Designing a minibinder against Altered inheritance of mitochondria protein 18

The target is Altered inheritance of mitochondria protein 18, mitochondrial, from Lachancea thermotolerans.

Target sequence: KRNLLTHGLKKKHIPPYKTILALGAGAFISGLFMLQKDSITNDAGPIENSESSVEVDKSVSPFTVVLSPPETLLTTKYTLLGFGPRSVTFLGFKVYALGIYVANEDLPLIPKILNPTYLCKAFLDTDSAKSHSENVGAALKDATKSRVLVGSLIDGGVRFMAKITPIRNTDFNHLKDGLVKSILNHPECQKNQEAVSRGLQELKNAFTRKGSVPKNDDLIIELQANGSLQLSYRSRKQNECMMLGRVDEPLIGKFLFSQYLGGDKPLSPPTRETFAQKVKTLV

Starting binder sequence: MTKEEKEIFELADEITTALSLLKFQKDIGVKYSKEDKKFMKKMKKFVKEHPEYFTKDFDWLDEV

Folding the sequences together gives this model.
Amino acid sequence: KRNLLTHGLKKKHIPPYKTILALGAGAFISGLFMLQKDSITNDAGPIENSESSVEVDKSVSPFTVVLSPPETLLTTKYTLLGFGPRSVTFLGFKVYALGIYVANEDLPLIPKILNPTYLCKAFLDTDSAKSHSENVGAALKDATKSRVLVGSLIDGGVRFMAKITPIRNTDFNHLKDGLVKSILNHPECQKNQEAVSRGLQELKNAFTRKGSVPKNDDLIIELQANGSLQLSYRSRKQNECMMLGRVDEPLIGKFLFSQYLGGDKPLSPPTRETFAQKVKTLV
Amino acid sequence: MTKEEKEIFELADEITTALSLLKFQKDIGVKYSKEDKKFMKKMKKFVKEHPEYFTKDFDWLDEV
């Protein structure tokens, strides 16, 4: 019947084609484009090696550039590559501060995977007049190529970690729903319905914990080399970390990080921008 | 579905997400900032003008 991704949508939610084109959609889309254009700028720039922390949003604690055990329940040491707020709507409604980290041991894999031969083989329109670094940076900002590059890094065993710090008081259900929706919006979910359904159940099981999540607490999502996710939570007031759960289905982590860093509407455009700029310095 | 139709549905989903978080803040007694009140007025207008994009009601917005 309907696949999992479209289940629950009502037919009457799609306005008539002529009405959208003639009167409302054009003006509305133009307004949306202008607001998105204004909100994309990330003034922080690439991370310098000497910085110990970066401010992602003034309402939460700065993000530590290097995170490691035993400060967190991470399996190894991680370095921040991209950061920025996650906002929704054309008015920039901020929901959380995001940091995308890569395991320190895996940083040398990035130039090995994203090498010039790979880039030319993956993309026929690679510009031979530009440097390799410039071509990689451009591809990381391209809607389609960004998904390919991020997927290649993950398939190559690069461990990513997402630190999600709510800017607003929320709860575990809102965090869960946001992650599930983000993964379900990945274009390859429909081709992988059974695996995605199983993996999303594993993800939802990590969020059976009830209760409030205060602003400035941390949700930590660590992607292992085998594609599994380990999810943990840091309570700021209790100064405690706790393990939430694990997701063994590798498509879940792959799709989640692809949605953060790739596609035509990455979940956090400023994070993709700073990530792309940092990766340019590594390739 | 056209690119324009997809973008409108995506915006509606984002509006629903934002309003759900604001509803949560209301339920736990957190006061709204000026910016949140301005945002809610704009979203209330959009939802009322375009109810066909939404599966949830936002009647609680009338209370703020």
């Amino acid at each position: 019947k309907r696949n999992l991704l479209t289940h629950g949508l009502k037919k009457k939610h799609i306005p008539p084609y002529k009405t959208i084109l003639a009167l409302g959609a054009g003006a509305f889309i133009s307004g949306l484009f202008m607001l998105q254009k204004d909100s994309i700028t990330n003034d922080a720039g690439p991370i310098e090696n000497s910085e110990s922390s970066v401010e992602v949003d003034k309402s939460v604690s700065p993000f530590t550039v290097v995170l490691s055990p035993p400060e967190t329940l991470l399996t190894t040491k991680y370095t921040l590559l991209g950061f920025g707020p996650r906002s929704v709507t054309f008015l920039g409604f901020k929901v959380y501060a995001l940091g995308i980290y890569v395991a320190n041991e895996d940083l040398p894999l990035i130039p090995k995977i994203l090498n010039p031969t790979y880039l030319c083989k993956a993309f026929l329109d690679t510009d031979s007049a530009k440097s390799h670094s410039e071509n990689v940076g451009a591809a990381l900002k391209d809607a389609t190529k960004s998904r390919v590059l991020v997927g290649s890094l993950i398939d190559g065993g690069v461990r990513f970690m997402a630190k999600i710090t709510p800017i607003r008081n929320t709860d575990f259900n809102h965090l869960k729903d946001g992650l599930v929706k983000s993964i379900l919006n990945h274009p390859e979910c429909q081709k992988n319905q059974e695996a995605v359904s199983r993996g999303l159940q594993e993800l939802k099981n990590a969020f059976t914990r009830k209760g409030s999540v205060p602003k400035n607490d941390d949700l930590i999502i660590e992607l292992q080399a085998n594609g599994s996710l380990q999810l943990s939570y840091r309570s700021r007031k209790q100064n405690e970390c706790m393990m939430l759960g694990r997701v063994d289905e590798p498509l879940i982590g792959k799709f989640l990080f692809s949605q953060y860093l790739g596609g035509d509407k990455p979940l956090s455009p400023p994070t993709r921008e700073t990530f792309a700029q940092k990766v340019k310095t590594l390739v | 579905m056209t690119k324009e139709e997809k973008e409108i549905f995506e915006l509606a989903d984002e509006i629903t997400t934002a309003l759900s978080l604001l509803k949560f803040q209301k339920d736990i007694g957190v006061k709204y900032s000026k910016e949140d009140k301005k945002f809610m007025k704009k979203m209330k207008k959009f939802v009322k003008e375009h109810p066909e994009y939404f599966t949830k009601d936002f009647d609680w917005l009338d209370e703020v």

All structures and outcomes described here are computed predictions that no measurement has verified.

The first variant is I15V/T17I/M43Y. In the starting binder, I15, T17 and M43 only graze target T89, K181 and L91, respectively. If these mutations are engineered in, the target is predicted to find the binder a far looser partner. The new side chains also make only glancing contact, and the binder shifts: its E14 gains a salt bridge to target R86, while its S20 loses a hydrogen bond to target H174. That loss may contribute, but no single mutation can be blamed. The starting design remains the current lead.

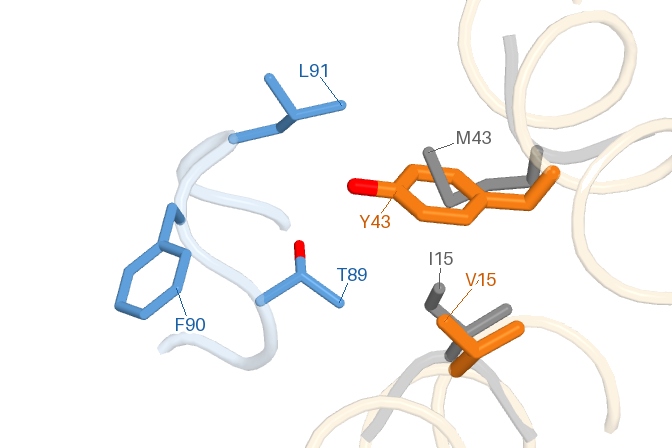
M43Y and I15V near target T89, F90 and L91, with old side chains in gray, new ones in orange and target residues in blue. These views use one predicted model apiece and draw its polar contacts as dashes; a bond that most other predictions lack is treated as absent in the text.

Next is K3P/L11M/K42E. Binder L11, in the first helix, rests against target T89 and F90, while K3 and K42 have no lasting contact. Think of this set as an upgrade to predicted binding. M11 lies against target Y17 and F90, and E42, in the second helix, reaches target L91. P3 stays clear of the target. Either new contact could help, and all three mutations pass into the current lead.

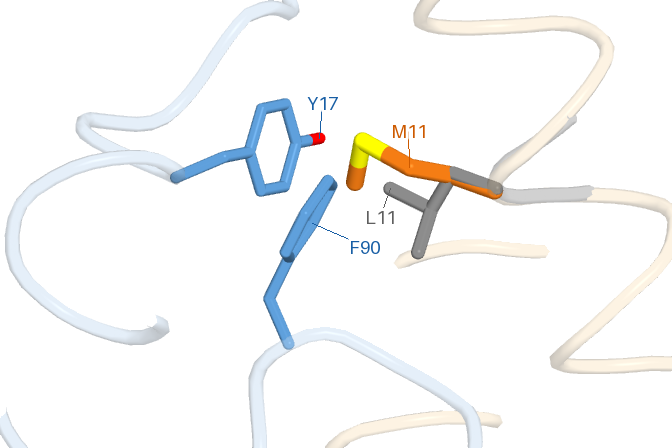
L11M beside target Y17 and F90, with the old binder overlaid on the new pose.

M43Y now comes alone. In the current lead, M43 sits against target T89 and L91. Here's what the mutation does: it raises predicted affinity. Y43 keeps both contacts and adds a hydrogen bond to target T89, although binder F39 loses touch with that residue. Tyrosine probably suits this mixed surface by offering a ring to the leucine and a hydroxyl to the threonine. M43Y is carried forward, despite having been part of the unfavorable first variant.

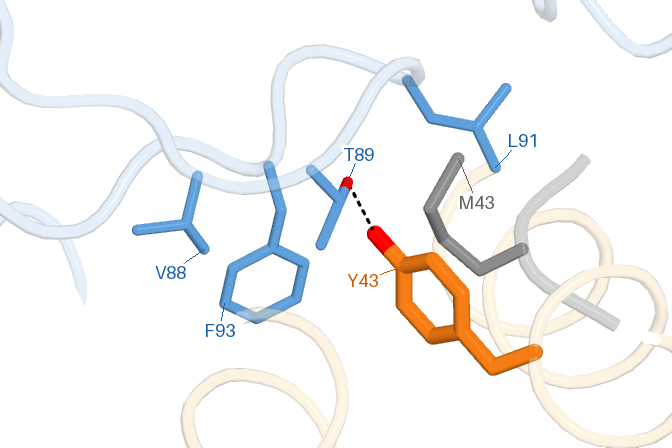
M43Y among target V88, T89, L91 and F93.

M11V/L21F/F39V changes three hydrophobic contacts. Binder M11 touches target T89 and F90, L21 touches target F93, V95 and H174, and F39 touches target L91 and F93. The way I see it, this is a loss for predicted binding. V11 retains only target F90 and V39 only target L91, while F21 trades target H174 for R168 and T170. The valines may be too short to span their patches, though the larger F21 could also matter. The current lead stands.

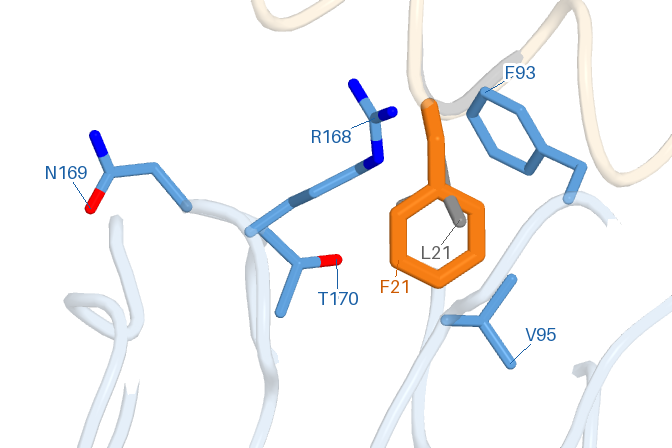
L21F near target F93, V95, R168 and T170, with the old binder overlaid on the new pose.

E14P/Q25L/Y43W replaces three hydrogen-bonding residues. Binder E14 bonds to the backbone of target T89, Q25 to target R168, and Y43 to target T89. With these mutations, the target is expected to find the binder a much looser partner. The binder adopts a different pose, in which P14 has no stable contact, L25 brushes target K112 and W43 lies on target P15 and Y17. Losing the polar anchors probably contributes, as may a proline within the first helix. None is kept.

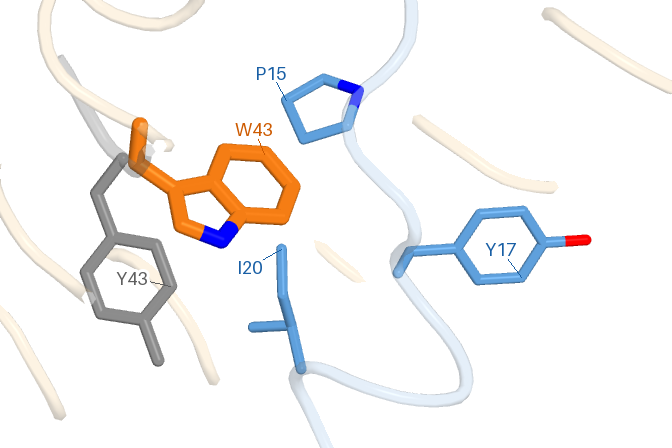
Y43W near target P15, Y17 and I20, with the old binder overlaid on the new pose.

M11L restores the starting residue where M11 meets target T89 and F90. Think of it as a downgrade to modelled binding. L11 touches the same residues, so the contacts do not explain the difference, though the flexible, unbranched methionine may fit more comfortably. This isolated reversal suggests that L11M contributed to the earlier gain, and M11 stays.

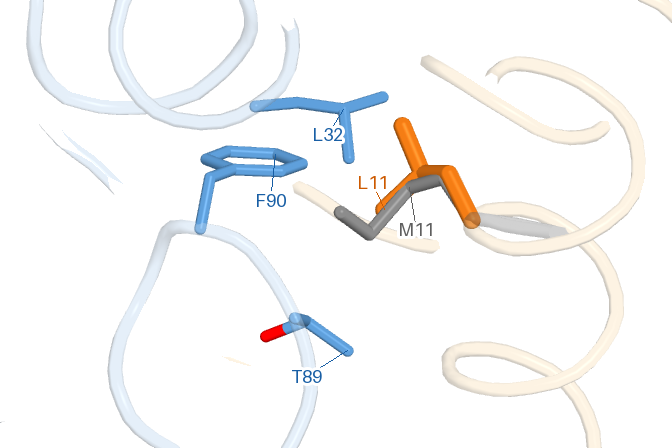
M11L beside target L32, T89 and F90, with the old binder overlaid on the new pose.

In I8H/I15L/E42D, the outgoing I8 grazes target I14, I15 rests on target T89, and E42 rests on target L91. Here's what the combination does: it sharply lowers predicted affinity. H8 makes no lasting contact, L15 adds target F90, and D42 still meets target L91. Binder F39 and F46 gain contacts, but Y43 loses its hydrogen bond to target T89, M11 leaves that residue too, and E14 leaves target V88. The added packing apparently cannot repay those losses, and the variant is dropped.

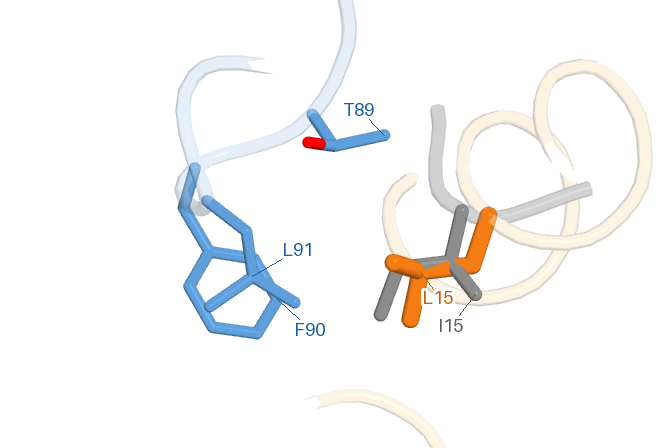
I15L beside target T89, F90 and L91.

D36A alters the binder aspartate that forms a salt bridge with target R168. The way I see it, this is a large loss for predicted binding. The variant cannot be placed on the target with confidence, so its contacts are unknown. The charge pair probably anchors the second helix, a job that alanine cannot do. D36 is retained.

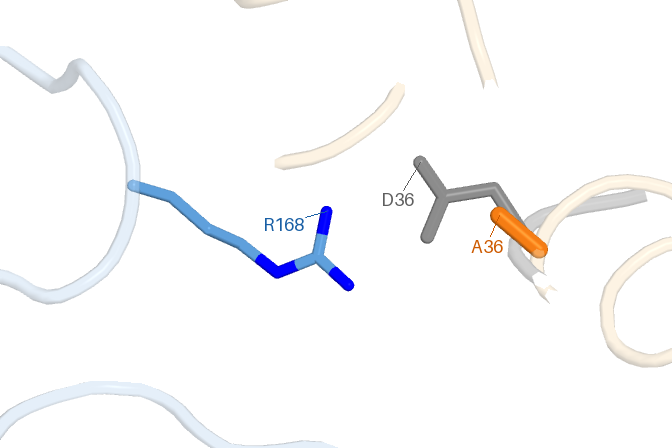
D36A opposite target R168, with the variant overlaid on the earlier design's pose.

K38Q changes a second-helix residue with no persistent target contact. If it is engineered in, the target is predicted to find the binder an essentially unchanged partner. Q38 makes no lasting contact either, which likely explains why the charge matters little here. The current lead keeps K38.

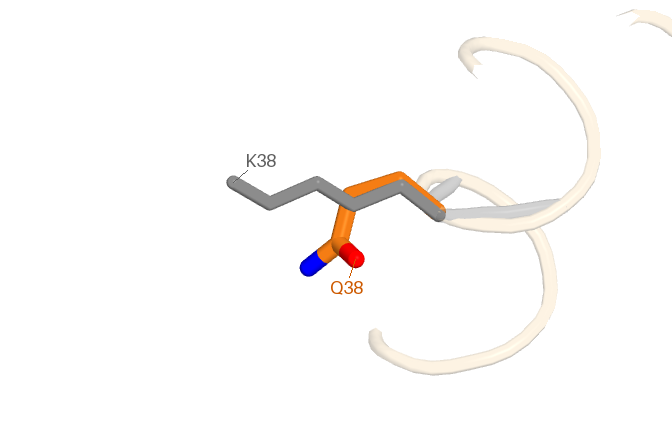
K38Q with the old binder overlaid on the new pose and no target residue near enough to draw.

F39L replaces the binder ring lying against target L91 and F93. Think of it as a roughly neutral mutation for computed binding. L39 reaches both residues, suggesting that a sizeable hydrophobic side chain is enough and need not be aromatic. With no clear gain, F39 stays.

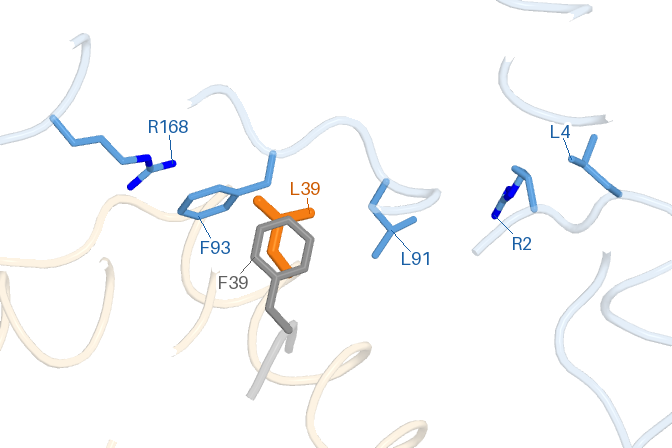
F39L near target L91, F93 and R168.

L22F/F39L/Y43M combines that mutation with changes to L22, which touches target F93, and Y43, which bonds to target T89 and lies on L91. Here's what the set does: it lowers modelled affinity. F22 and L39 keep their predecessors' partners, while M43 meets target L91 and F93 without the hydrogen bond. Since F39L alone is neutral and tyrosine has already outperformed methionine at position 43, Y43M is the likeliest cause, although L22F is untested alone. The current lead is unchanged.

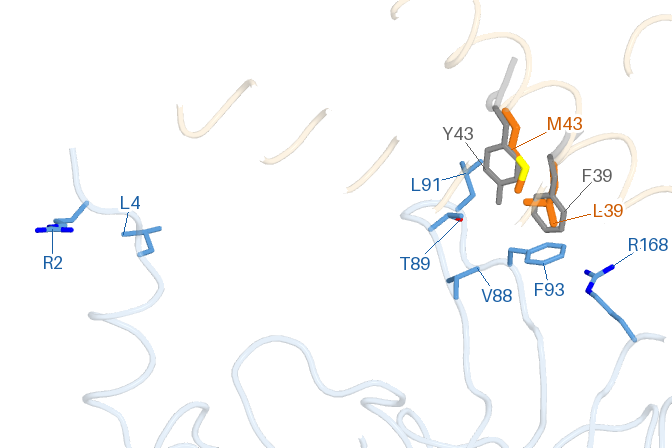
Y43M and F39L near target V88, T89, L91 and F93.

A18E puts glutamate in the first helix, where binder A18 meets target F93. The way I see it, this is a large loss for predicted binding. The variant has no reliable placement on the target, so the contacts of E18 are unknown. A longer, charged side chain probably fits poorly against this hydrophobic patch. The current lead keeps A18.

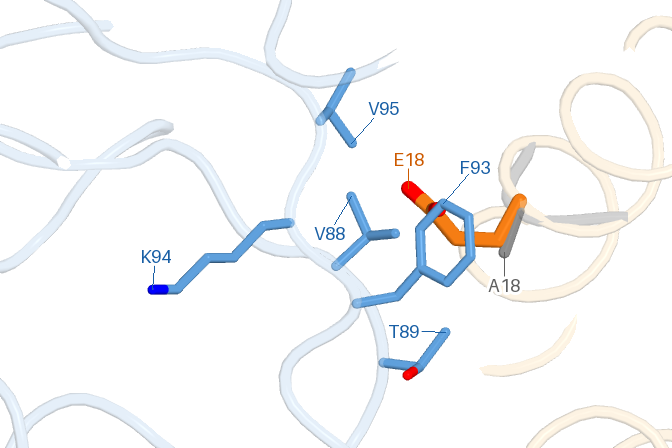
A18E near target V88, T89, F93 and V95, with the variant overlaid on the earlier design's pose.

In E35D/F39L/F46L, only F39 starts with stable contacts, to target L91 and F93. If this set is engineered in, the target is expected to find the binder a looser partner. L39 holds those contacts and L46 finds target F28, but binder M11 and I15 slip off target T89, and E14 loses its hydrogen bond there. Mutations outside the interface may thus disturb it by shifting the binder. This set is left behind.

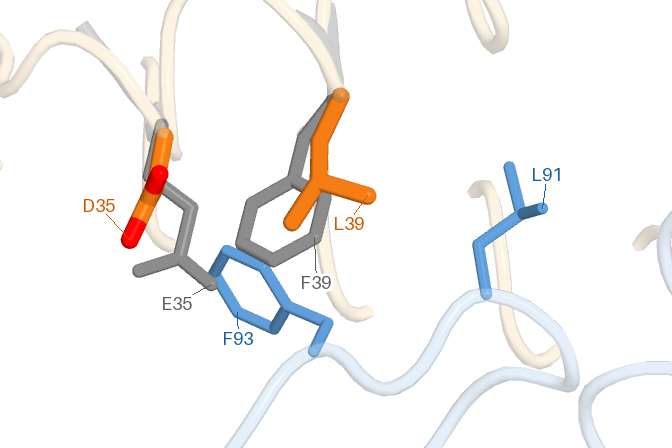
F39L and E35D with target L91 and F93, the old binder overlaid on the new pose.

I8Y/F24N/Q25Y follows. Binder I8 brushes target I14, F24 spreads over target N169, T170, D171 and H174, and Q25 hydrogen-bonds to target R168. Think of these mutations as a steep downgrade to predicted binding. Y8 remains peripheral, N24 touches only target H174, and Y25 leans on target R168 without the bond. A poorer fit to this target loop is a plausible cause, alongside contacts lost at target V88 and T89. The current lead holds.

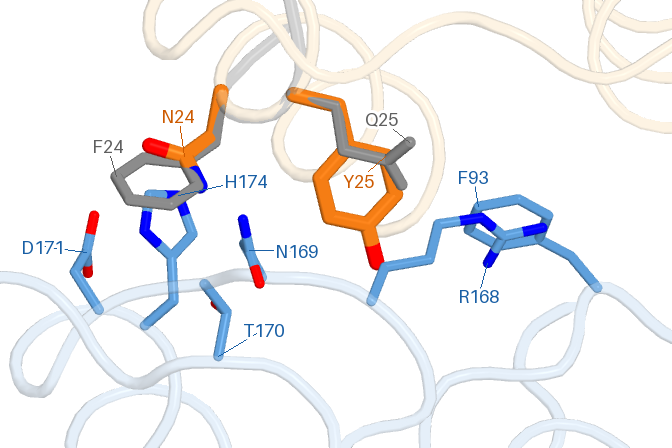
F24N and Q25Y near target R168, N169, T170, D171 and H174, with the old binder overlaid on the new pose.

In I15V/T17I/K37L, the outgoing I15 rests on target T89, T17 skims target K181, and K37 has no regular partner. Here's what this set does: it raises predicted affinity. V15 keeps target T89, I17 skims target R86, and L37 makes no lasting contact. Binder F46 now settles against target F90, which may explain the gain, though no mutation is isolated. All three join the current lead. I15V and T17I also appeared in the first variant, so their value may depend on the surrounding sequence.

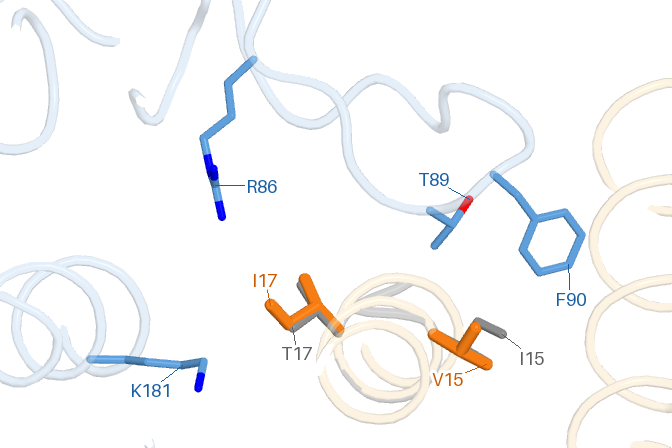
I15V and T17I near target R86, T89, F90 and K181, with the old binder overlaid on the new pose.

Y32F/F39Y/D59S changes F39, which lies on target L91 and F93, and two residues without stable contacts. The way I see it, the variant is a loss for computed binding. Y39 keeps both partners, and F32 and S59 remain unengaged. However, binder M11 and V15 leave target T89, and Q25 moves its hydrogen bond from target R168 to the backbone of target N169. The added hydroxyl may nudge the binder, but the other mutations could as well. None is adopted.

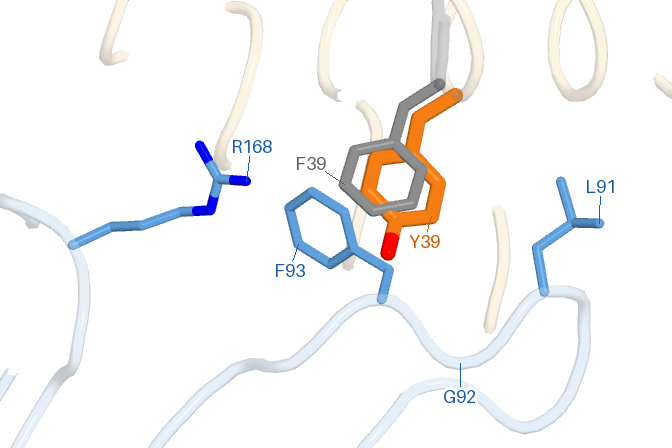
F39Y beside target L91, G92, F93 and R168.

A18L puts leucine where binder A18 meets target F93. If it is engineered in, the target is predicted to find the binder a far looser partner. No dependable pose emerges, leaving the contacts of L18 unknown. Because hydrophobic leucine and charged glutamate fare alike here, lack of room is the likely problem. A18 stays.

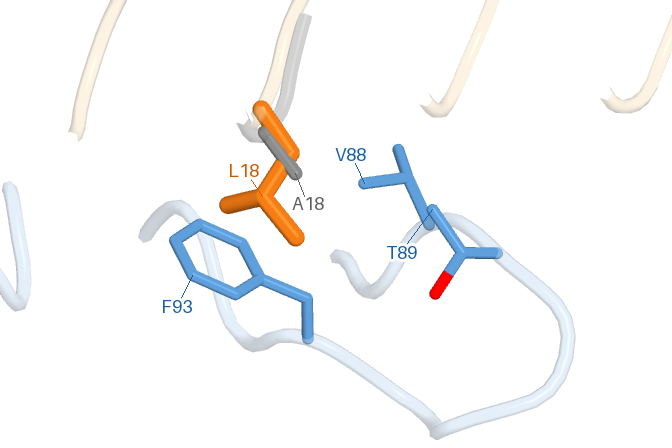
A18L near target V88, T89 and F93, with the variant overlaid on the earlier design's pose.

The best design overall carries K3P/L11M/I15V/T17I/K37L/K42E/M43Y. It is predicted to bind far better than the start, with a confidently modelled interface.

Final binder sequence: MTPEEKEIFEMADEVTIALSLLKFQKDIGVKYSKEDLKFMKEYKKFVKEHPEYFTKDFDWLDEV

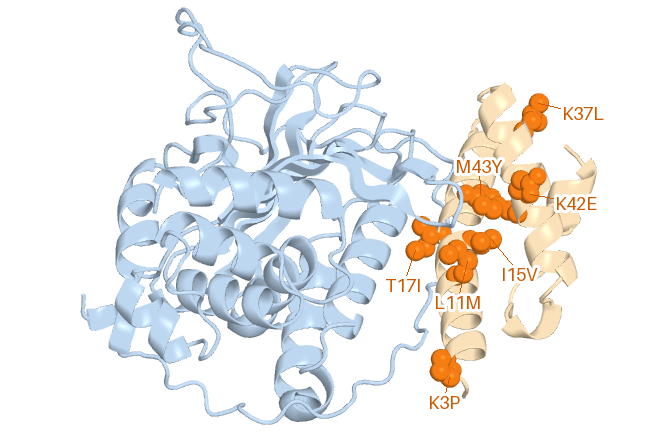
The final complex, with the target in pale blue, the binder in pale orange and side chains that differ from the start as orange spheres.

The predictions favor a binder that covers the target from V88 to V95 with well-fitted, mostly hydrophobic side chains: methionine at binder position 11, valine or isoleucine at 15, a small alanine at 18, leucines at 21 and 22, phenylalanine or leucine at 39, and phenylalanine at 46. Binder E14 and Y43 supply hydrogen bonds to target T89. At the target loop beginning with R168, the favored designs keep the charge of binder D36, the amide of Q25 and the broad ring of F24. They also retain salt bridges from binder E10 and D13 to target K265 and K181, although neither position is varied. The predictions argue against enlarging position 18, removing the acid at 36, or accepting new packing at the expense of the contacts to target T89 and R168.